The nanobody covered a mixed surface on a ChrR-like cupin domain-containing protein from Pseudomonadota: a helical stretch bearing leucines, a strand with both acidic and hydrophobic side chains, and nearby charged loops.

Target sequence: MSLHPITATPERMPWIPGSQALGELSLFQGKETVHFKVLSDRRSEGGGMAQIVRFSPPPGMLIKIVANARSEEHIYILSGGHCDKSGRQRLFPGDYLLHPKGLAHGAFLAIETTVFQVYSGEPDELLDFQMIAANG

Starting nanobody: EVQLVESGGGVVQPGGSLRLSCAASGFTGLSAVLYWYRQAAGIERELIASINLNPITSYVDSVKGRFTISRDNSENTMYLQMNSLRAEDTGLYYCATFVKKNNKATRVWGQGTLVTVSS

Computed backbone of the complex, before any changes:
């Protein structure tokens, strides 16, 4: 019966290291490559969740992620942006993308990138996560 | 090498309960995320539950409120408590994880344990 607005002030929230979710998969030479902040999570009440994610590719490396959308996933680029497999930036701050439920999709990050993500239900099923040499 | 071994499957009446276990062994680090998948005959494997180190859990809608995933890190074992079982829960249940190999996540599957829900 909690019918109140939920607010969050990301600037005042600590970054949670990605290794809490992915363990060593998100580490490169002991350094975190992903950080996140959970803004809201209403899945126990039939809703979805929203978060801020910061990807920090190690020098000379691309982060590669492949996932399957388990609900509609809305992504807004706050800074940086996704690239193609050659490292050429394809999405920029202010861009929006949507993964429909059931869509297998991939992403490459060559620069530090922060996004706002909203899932209409459960977050993605991870299919692949790795660091690839930027010139390979 | 990392190995996953499921146990606890069996035949049960609708409305009954089963508890599945997934024991992990090997000398790679402890798996950060553990998954339960289920596969009914003629259908692709479906991710039904996951748990990470935090722990944060996730469930597919069809099992929310009926299934509970948990882990015992001291025993390297994950569990799936399945209550209020239905005929549609019949299938082969797999545990899975990722291990890091050459900077790449490599998926590891168990052999599966069969759950049959029939009257």
């Amino acid at each position: 019966m909690s019918l109140h607005p939920i607010t969050a002030t990301p600037e005042r929230m600590p970054w949670i290291p990605g290794s809490q979710a992915l363990g060593e998969l998100s580490l490169f030479q002991g350094k975190e490559t992903v950080h996140f902040k959970v803004l809201s999570d209403r899945r126990s009440e039939g809703g979805g969740m929203a978060q801020i994610v910061r990807f920090s590719p190690p020098p000379g490396m691309l982060i590669k992620i492949v996932a399957n959308a388990r609900s509609e996933e809305h992504i807004y680029i706050l800074s940086g942006g996704h690239c193609d497999k050659s490292g050429r930036q394809r999405l920029f701050p202010g861009d929006y993308l949507l993964h429909p439920k059931g869509l297998a999709h991939g992403a490459f990050l060559a620069i530090e990138t922060t996004v706002f993500q909203v899932y209409s239900g459960e977050p993605d099923e991870l299919l692949d996560f790795q660091m690839i040499a930027a010139n390979g | 090498e990392v190995q996953l071994v499921e146990s606890g499957g069996g035949v049960v009446q609708p409305g009954g309960s089963l508890r599945l276990s997934c024991a992990a062994s090997g000398f790679t680090g402890l798996s950060a995320v553990l998954y339960w998948y289920r596969q009914a005959a003629g259908i692709e494997r479906e991710l039904i539950a996951s748990i990470n180190l935090n722990p944060i859990t996730s469930y597919v809608d069809s099992v929310k409120g009926r299934f509970t995933i948990s882990r015992d890190n001291s025993e390297n074992t994950m569990y799936l408590q399945m209550n209020s079982l239905r005929a549609e829960d019949t299938g082969l249940y797999y545990c899975a994880t990722f291990v890091k190999k050459n900077n790449k996540a490599t998926r590891v599957w168990g052999q599966g344990t069969l759950v049959t829900v029939s009257s």

All structures and binding outcomes here were predicted, and none was measured. Numbering runs sequentially along each chain, without an antibody scheme. Every substitution was in the binder, and each mutant was made from, and compared with, the best design so far.

G29K/A105Y changed a CDR1 glycine with no steady target contact and a CDR3 alanine that lay against target L25 and F129, sharing a backbone hydrogen bond with the latter. The pair was predicted to leave the stability of the complex about the same and was not kept. Binder K29 found no partner, while Y105 touched target E24 and L25 and hydrogen-bonded to E24. The new contacts may have offset the loss of those with target F129.

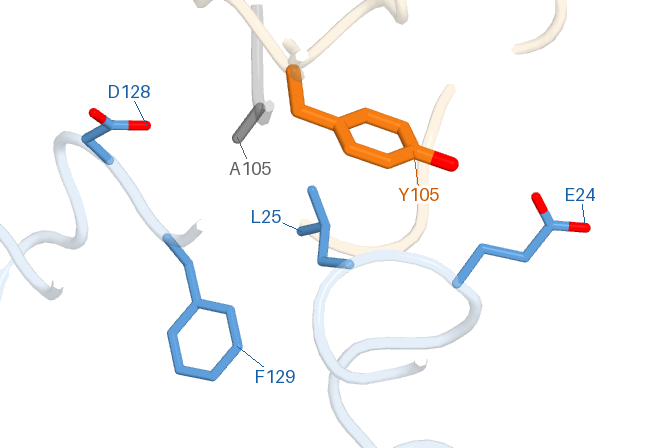
A105Y near target E24, L25, D128 and F129, with the old side chain in gray, the new one in orange and target residues in blue. Each close-up shows one of several predicted models, with close polar atoms joined by dashes; the text counts only contacts that most of the models share.

K104H replaced a CDR3 lysine that rested against target Q130. Predicted stability hardly moved, so the lysine stayed. The histidine kept that contact and added a hydrogen bond to Q130, which may have been worth little because such bonds compete with water.

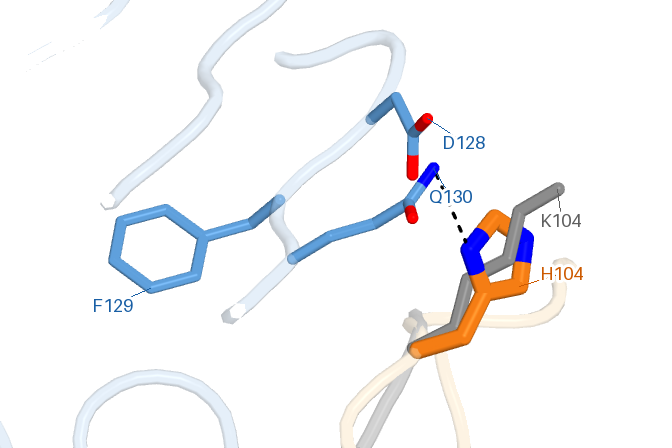
K104H beside target D128, F129 and Q130.

Y59Q/A105Q altered a CDR2 tyrosine that only grazed target R70 and E122, along with the alanine next to target L25 and F129. This mutant was predicted to destabilize the complex severely and was dropped. It could not be placed reliably on the target, so no contacts explain the result, and neither substitution can be blamed alone.

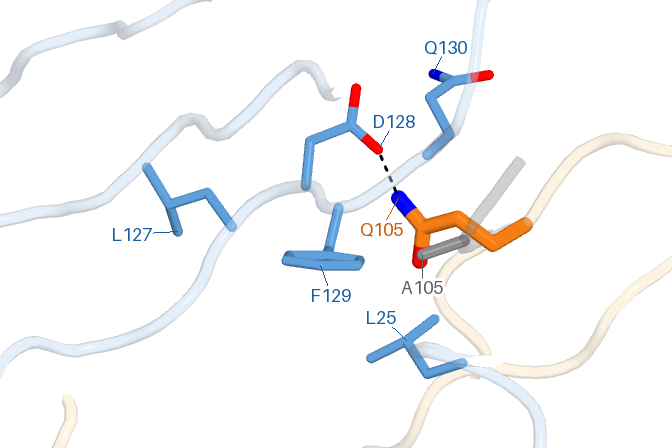
A105Q with target L25, L127, F129 and Q130.

In S58K/V99W, the original CDR2 serine had hydrogen-bonded to target R70 and E122, and the CDR3 valine had brushed target L25. The prediction was a strongly destabilized complex, and the pair was discarded. No trustworthy binding mode emerged. A long, positive lysine might suit the neighbourhood of target R70 poorly, but the bulky tryptophan could also have contributed.

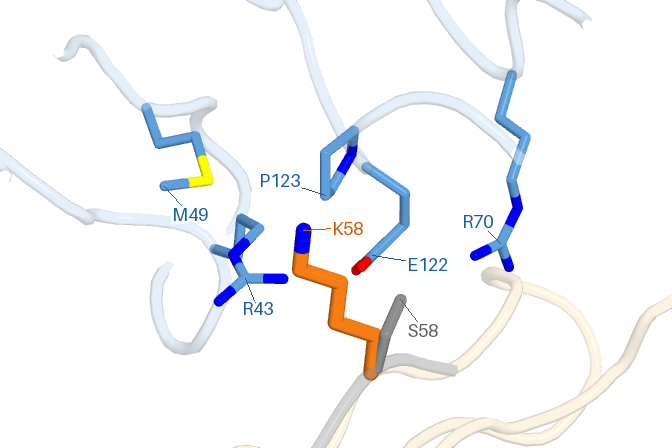
S58K laid onto the earlier design's pose, among target R43, R70, E122 and P123.

V33M lengthened a CDR1 side chain that sat against L22 in the target helix. It had no appreciable effect on predicted stability and was not retained. Methionine touched the same leucine, apparently exchanging one hydrophobic contact for a similar one. Elsewhere, binder N54 gained a backbone hydrogen bond with target Q20, and binder Y37 lost its packing against target E125.

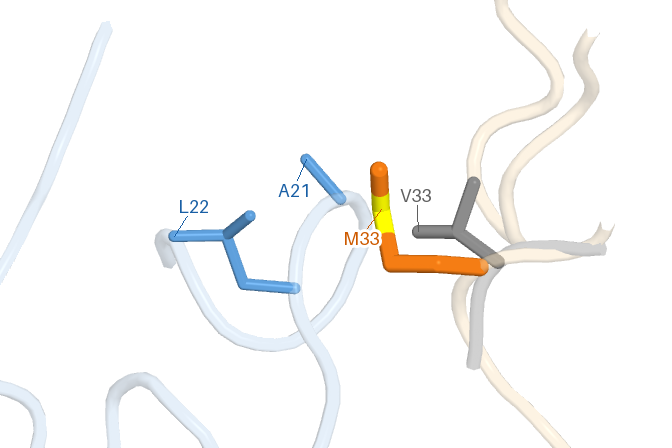
V33M next to target A21 and L22.

R107L removed a CDR3 arginine that formed a salt bridge with target E125. It was predicted to destabilize the complex, and the arginine was kept. Leucine made no lasting target contact. Although binder Y35 and L53 picked up hydrogen bonds to the target backbone, these apparently could not make up for the missing charge pair and the other contacts lost.

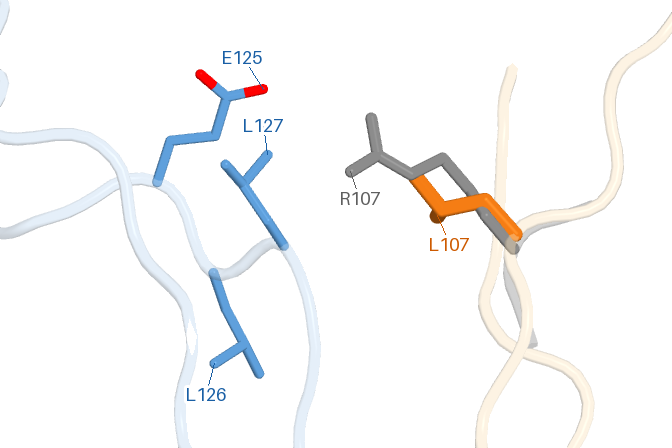
R107L alongside target E125, L126 and L127.

S58F changed only the serine that bridged target R70 and E122. A large destabilization of the complex was predicted, leaving the starting design in place. The mutant had no dependable pose. Phenylalanine's side chain cannot make the serine's hydrogen bonds, and its ring may have been too large for this charged spot.

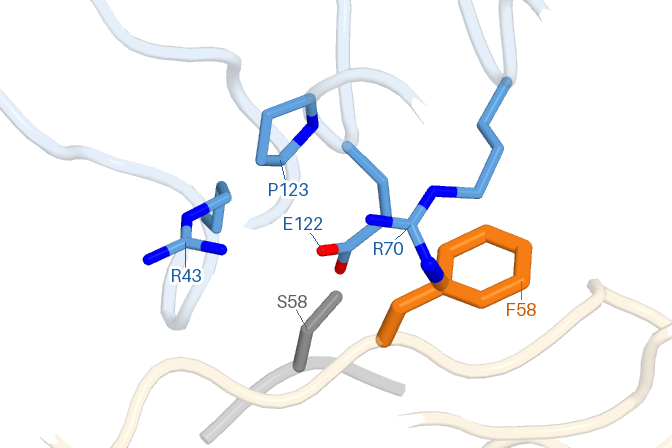
S58F with target R43, R70, E122 and P123.

V33P put proline in place of the CDR1 valine that contacted target L22. This substitution was predicted to stabilize the complex, and the mutant became the best design so far. Proline reached both L22 and L25 of the target, while binder L53 settled against target A21 and formed a backbone hydrogen bond with it. Some contacts disappeared, including the bond from binder N54 to target Q20. Since methionine had made no difference here, the benefit may have come from proline's shape and restricted backbone more than from hydrophobicity.

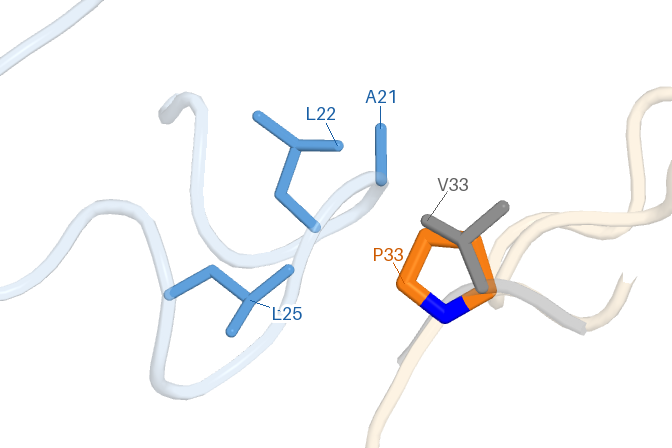
V33P beside target A21, L22 and L25.

S58W, made with P33 in place, again replaced the serine bonded to target R70 and E122. The complex was predicted to be much less stable, and the mutant was set aside. Tryptophan lay against both residues without hydrogen-bonding to either, and binder L47 lost contact with target R70. Aromatic packing seemed a poor exchange for polar bonds to these charged side chains.

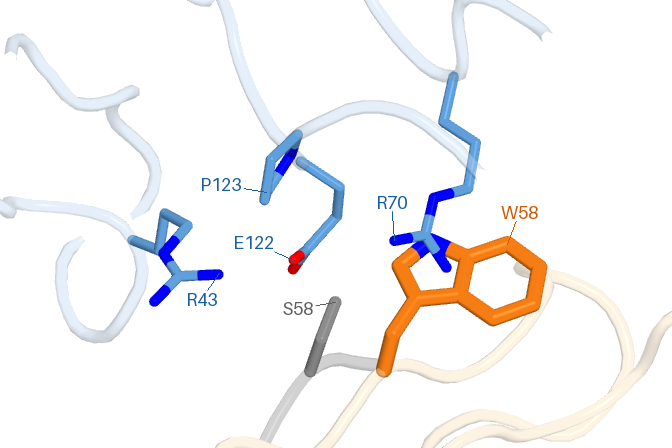
S58W among target R43, R70, E122 and P123.

S58Y/K104R changed that same serine together with the lysine resting on target Q130. The combination was predicted to destabilize the complex and was not carried forward. Tyrosine touched target E122 but, despite its hydroxyl, reproduced neither of the serine's bonds, while the arginine only skimmed target Q130. Tyrosine probably held its hydroxyl too far from the backbone, although the effects of the substitutions were not separated.

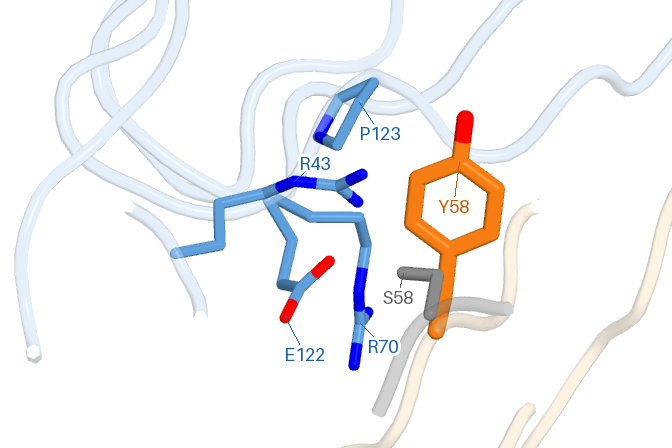
S58Y near target R43, R70, E122 and P123.

L53N replaced the CDR2 leucine that leaned on target A21 and shared a backbone hydrogen bond with it. The complex was predicted to be about as stable as before, so leucine remained. Asparagine made its backbone bond with target Q20 instead, binder N54 regained its bond to Q20, and the backbone of binder T57 bonded to target R43. These polar contacts may have balanced the lost packing.

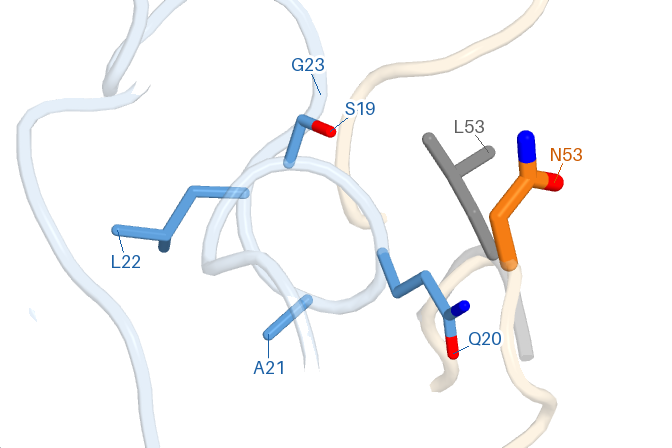
L53N along target S19, Q20, A21, L22 and G23.

S58F was then tried in the P33 background, once more removing the serine that linked target R70 and E122. It was predicted to destabilize the complex greatly and was rejected. This time a pose was obtained, with the ring against both target residues and the serine's hydrogen bonds gone. As with tryptophan, simply touching the charged pair appeared to be insufficient.

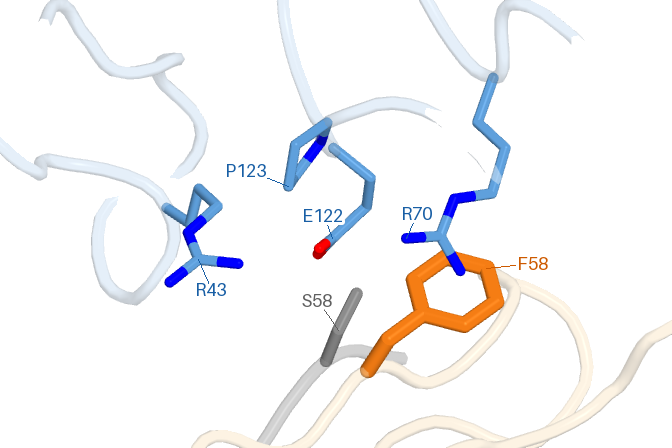
S58F beside target R43, R70, E122 and P123.

S31G/N52M changed a CDR1 serine that scarcely reached target G23 and a CDR2 asparagine that contacted target A21. Together they were predicted to stabilize the complex, and both joined P33 in the best design so far. Glycine lightly touched target L22, G23 and E24, and methionine stayed on A21. Binder N54 gained packing against target Q20 and A21, as did binder K64 against target E122. Methionine may suit alanine's methyl group better than an amide does, and glycine may let CDR1 fit the helix more easily, but neither was tested alone.

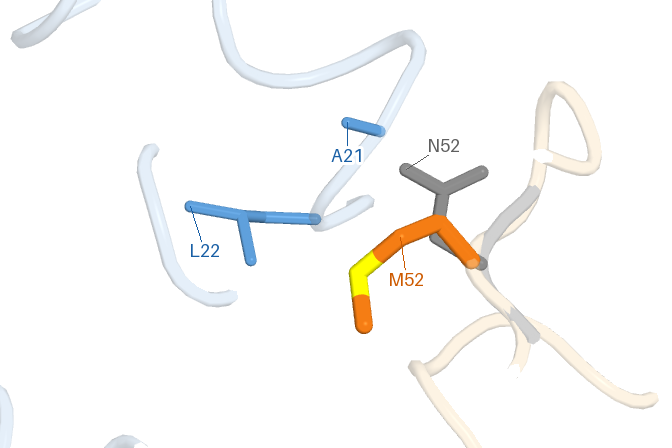
N52M next to target A21 and L22.

N103S shortened a CDR3 asparagine that by then contacted target F28 and M131, with a backbone hydrogen bond to M131. The predicted effect on stability was neutral, and the substitution was not adopted. Serine made only glancing contact with target F28 and Q130. Meanwhile, binder L53 reached target L22, and the backbone of binder A105 switched its hydrogen bond from target F129 to Q130. This part of CDR3 seemed able to rearrange at little cost.

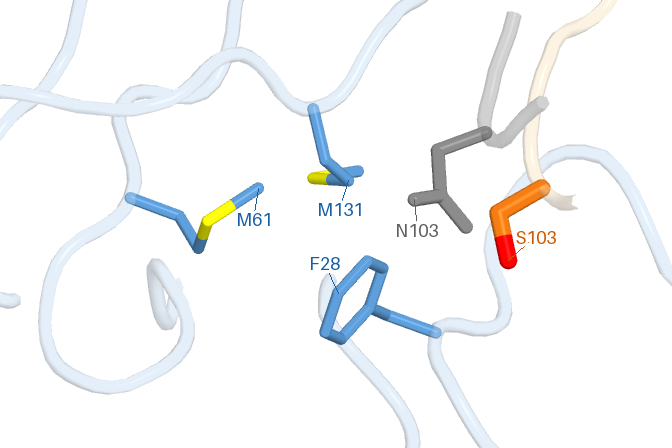
N103S with target F28, M61 and M131.

I56W enlarged a CDR2 isoleucine that had only marginal contact with target R43. The mutant was predicted to stabilize the complex and was kept. Tryptophan reached F36 and V38 on a target strand, probably burying hydrophobic surface that isoleucine had left uncovered. Binder G31 also gained a backbone hydrogen bond with target E24. Some contacts were lost, including that of binder P33 with target L25 and the backbone bond between binder N103 and target M131.

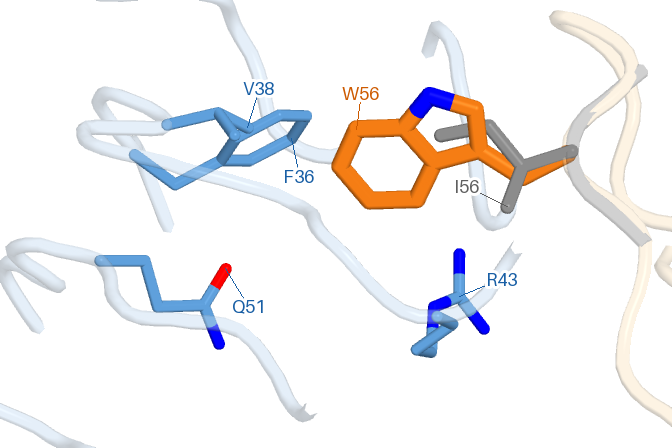
I56W near target F36, V38, R43 and Q51.

The best design overall carried S31G/V33P/N52M/I56W and was predicted to form a far more stable complex than the starting nanobody, with a confidently modelled interface.

Final nanobody: EVQLVESGGGVVQPGGSLRLSCAASGFTGLGAPLYWYRQAAGIERELIASIMLNPWTSYVDSVKGRFTISRDNSENTMYLQMNSLRAEDTGLYYCATFVKKNNKATRVWGQGTLVTVSS

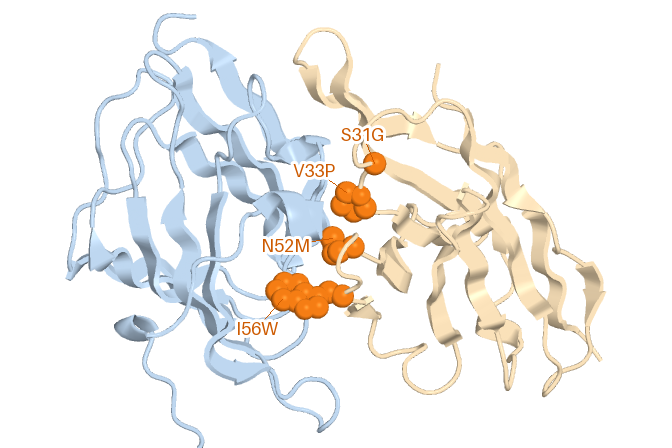
The whole final complex, with the target in pale blue, the binder in pale orange and the side chains that differ from the start as orange spheres.

On the nonpolar parts of this target, the predictions favored hydrophobic side chains of suitable shape: a large aromatic at binder position 56 for target F36 and V38, and proline at binder 33 against target L22. They also favored methionine at binder 52 over target A21, together with glycine at binder 31. Binder F98 covered target L25, L126 and L127, while framework residues Y37 and L47 met target E125 and framework K64 paired with target E122, though none of these was varied.

At the charged patches, the predictions favored polar partners: a small serine at binder 58 to hydrogen-bond with target R70 and E122, and arginine over leucine at binder 107. That arginine paired with target E125 at the start and bonded to the backbone of target L127 in the final design. The single substitutions tried at binder 53, 103 and 104 made little difference. The clearest thing to avoid was a large side chain at binder 58, since every mutant carrying one was predicted to destabilize the complex.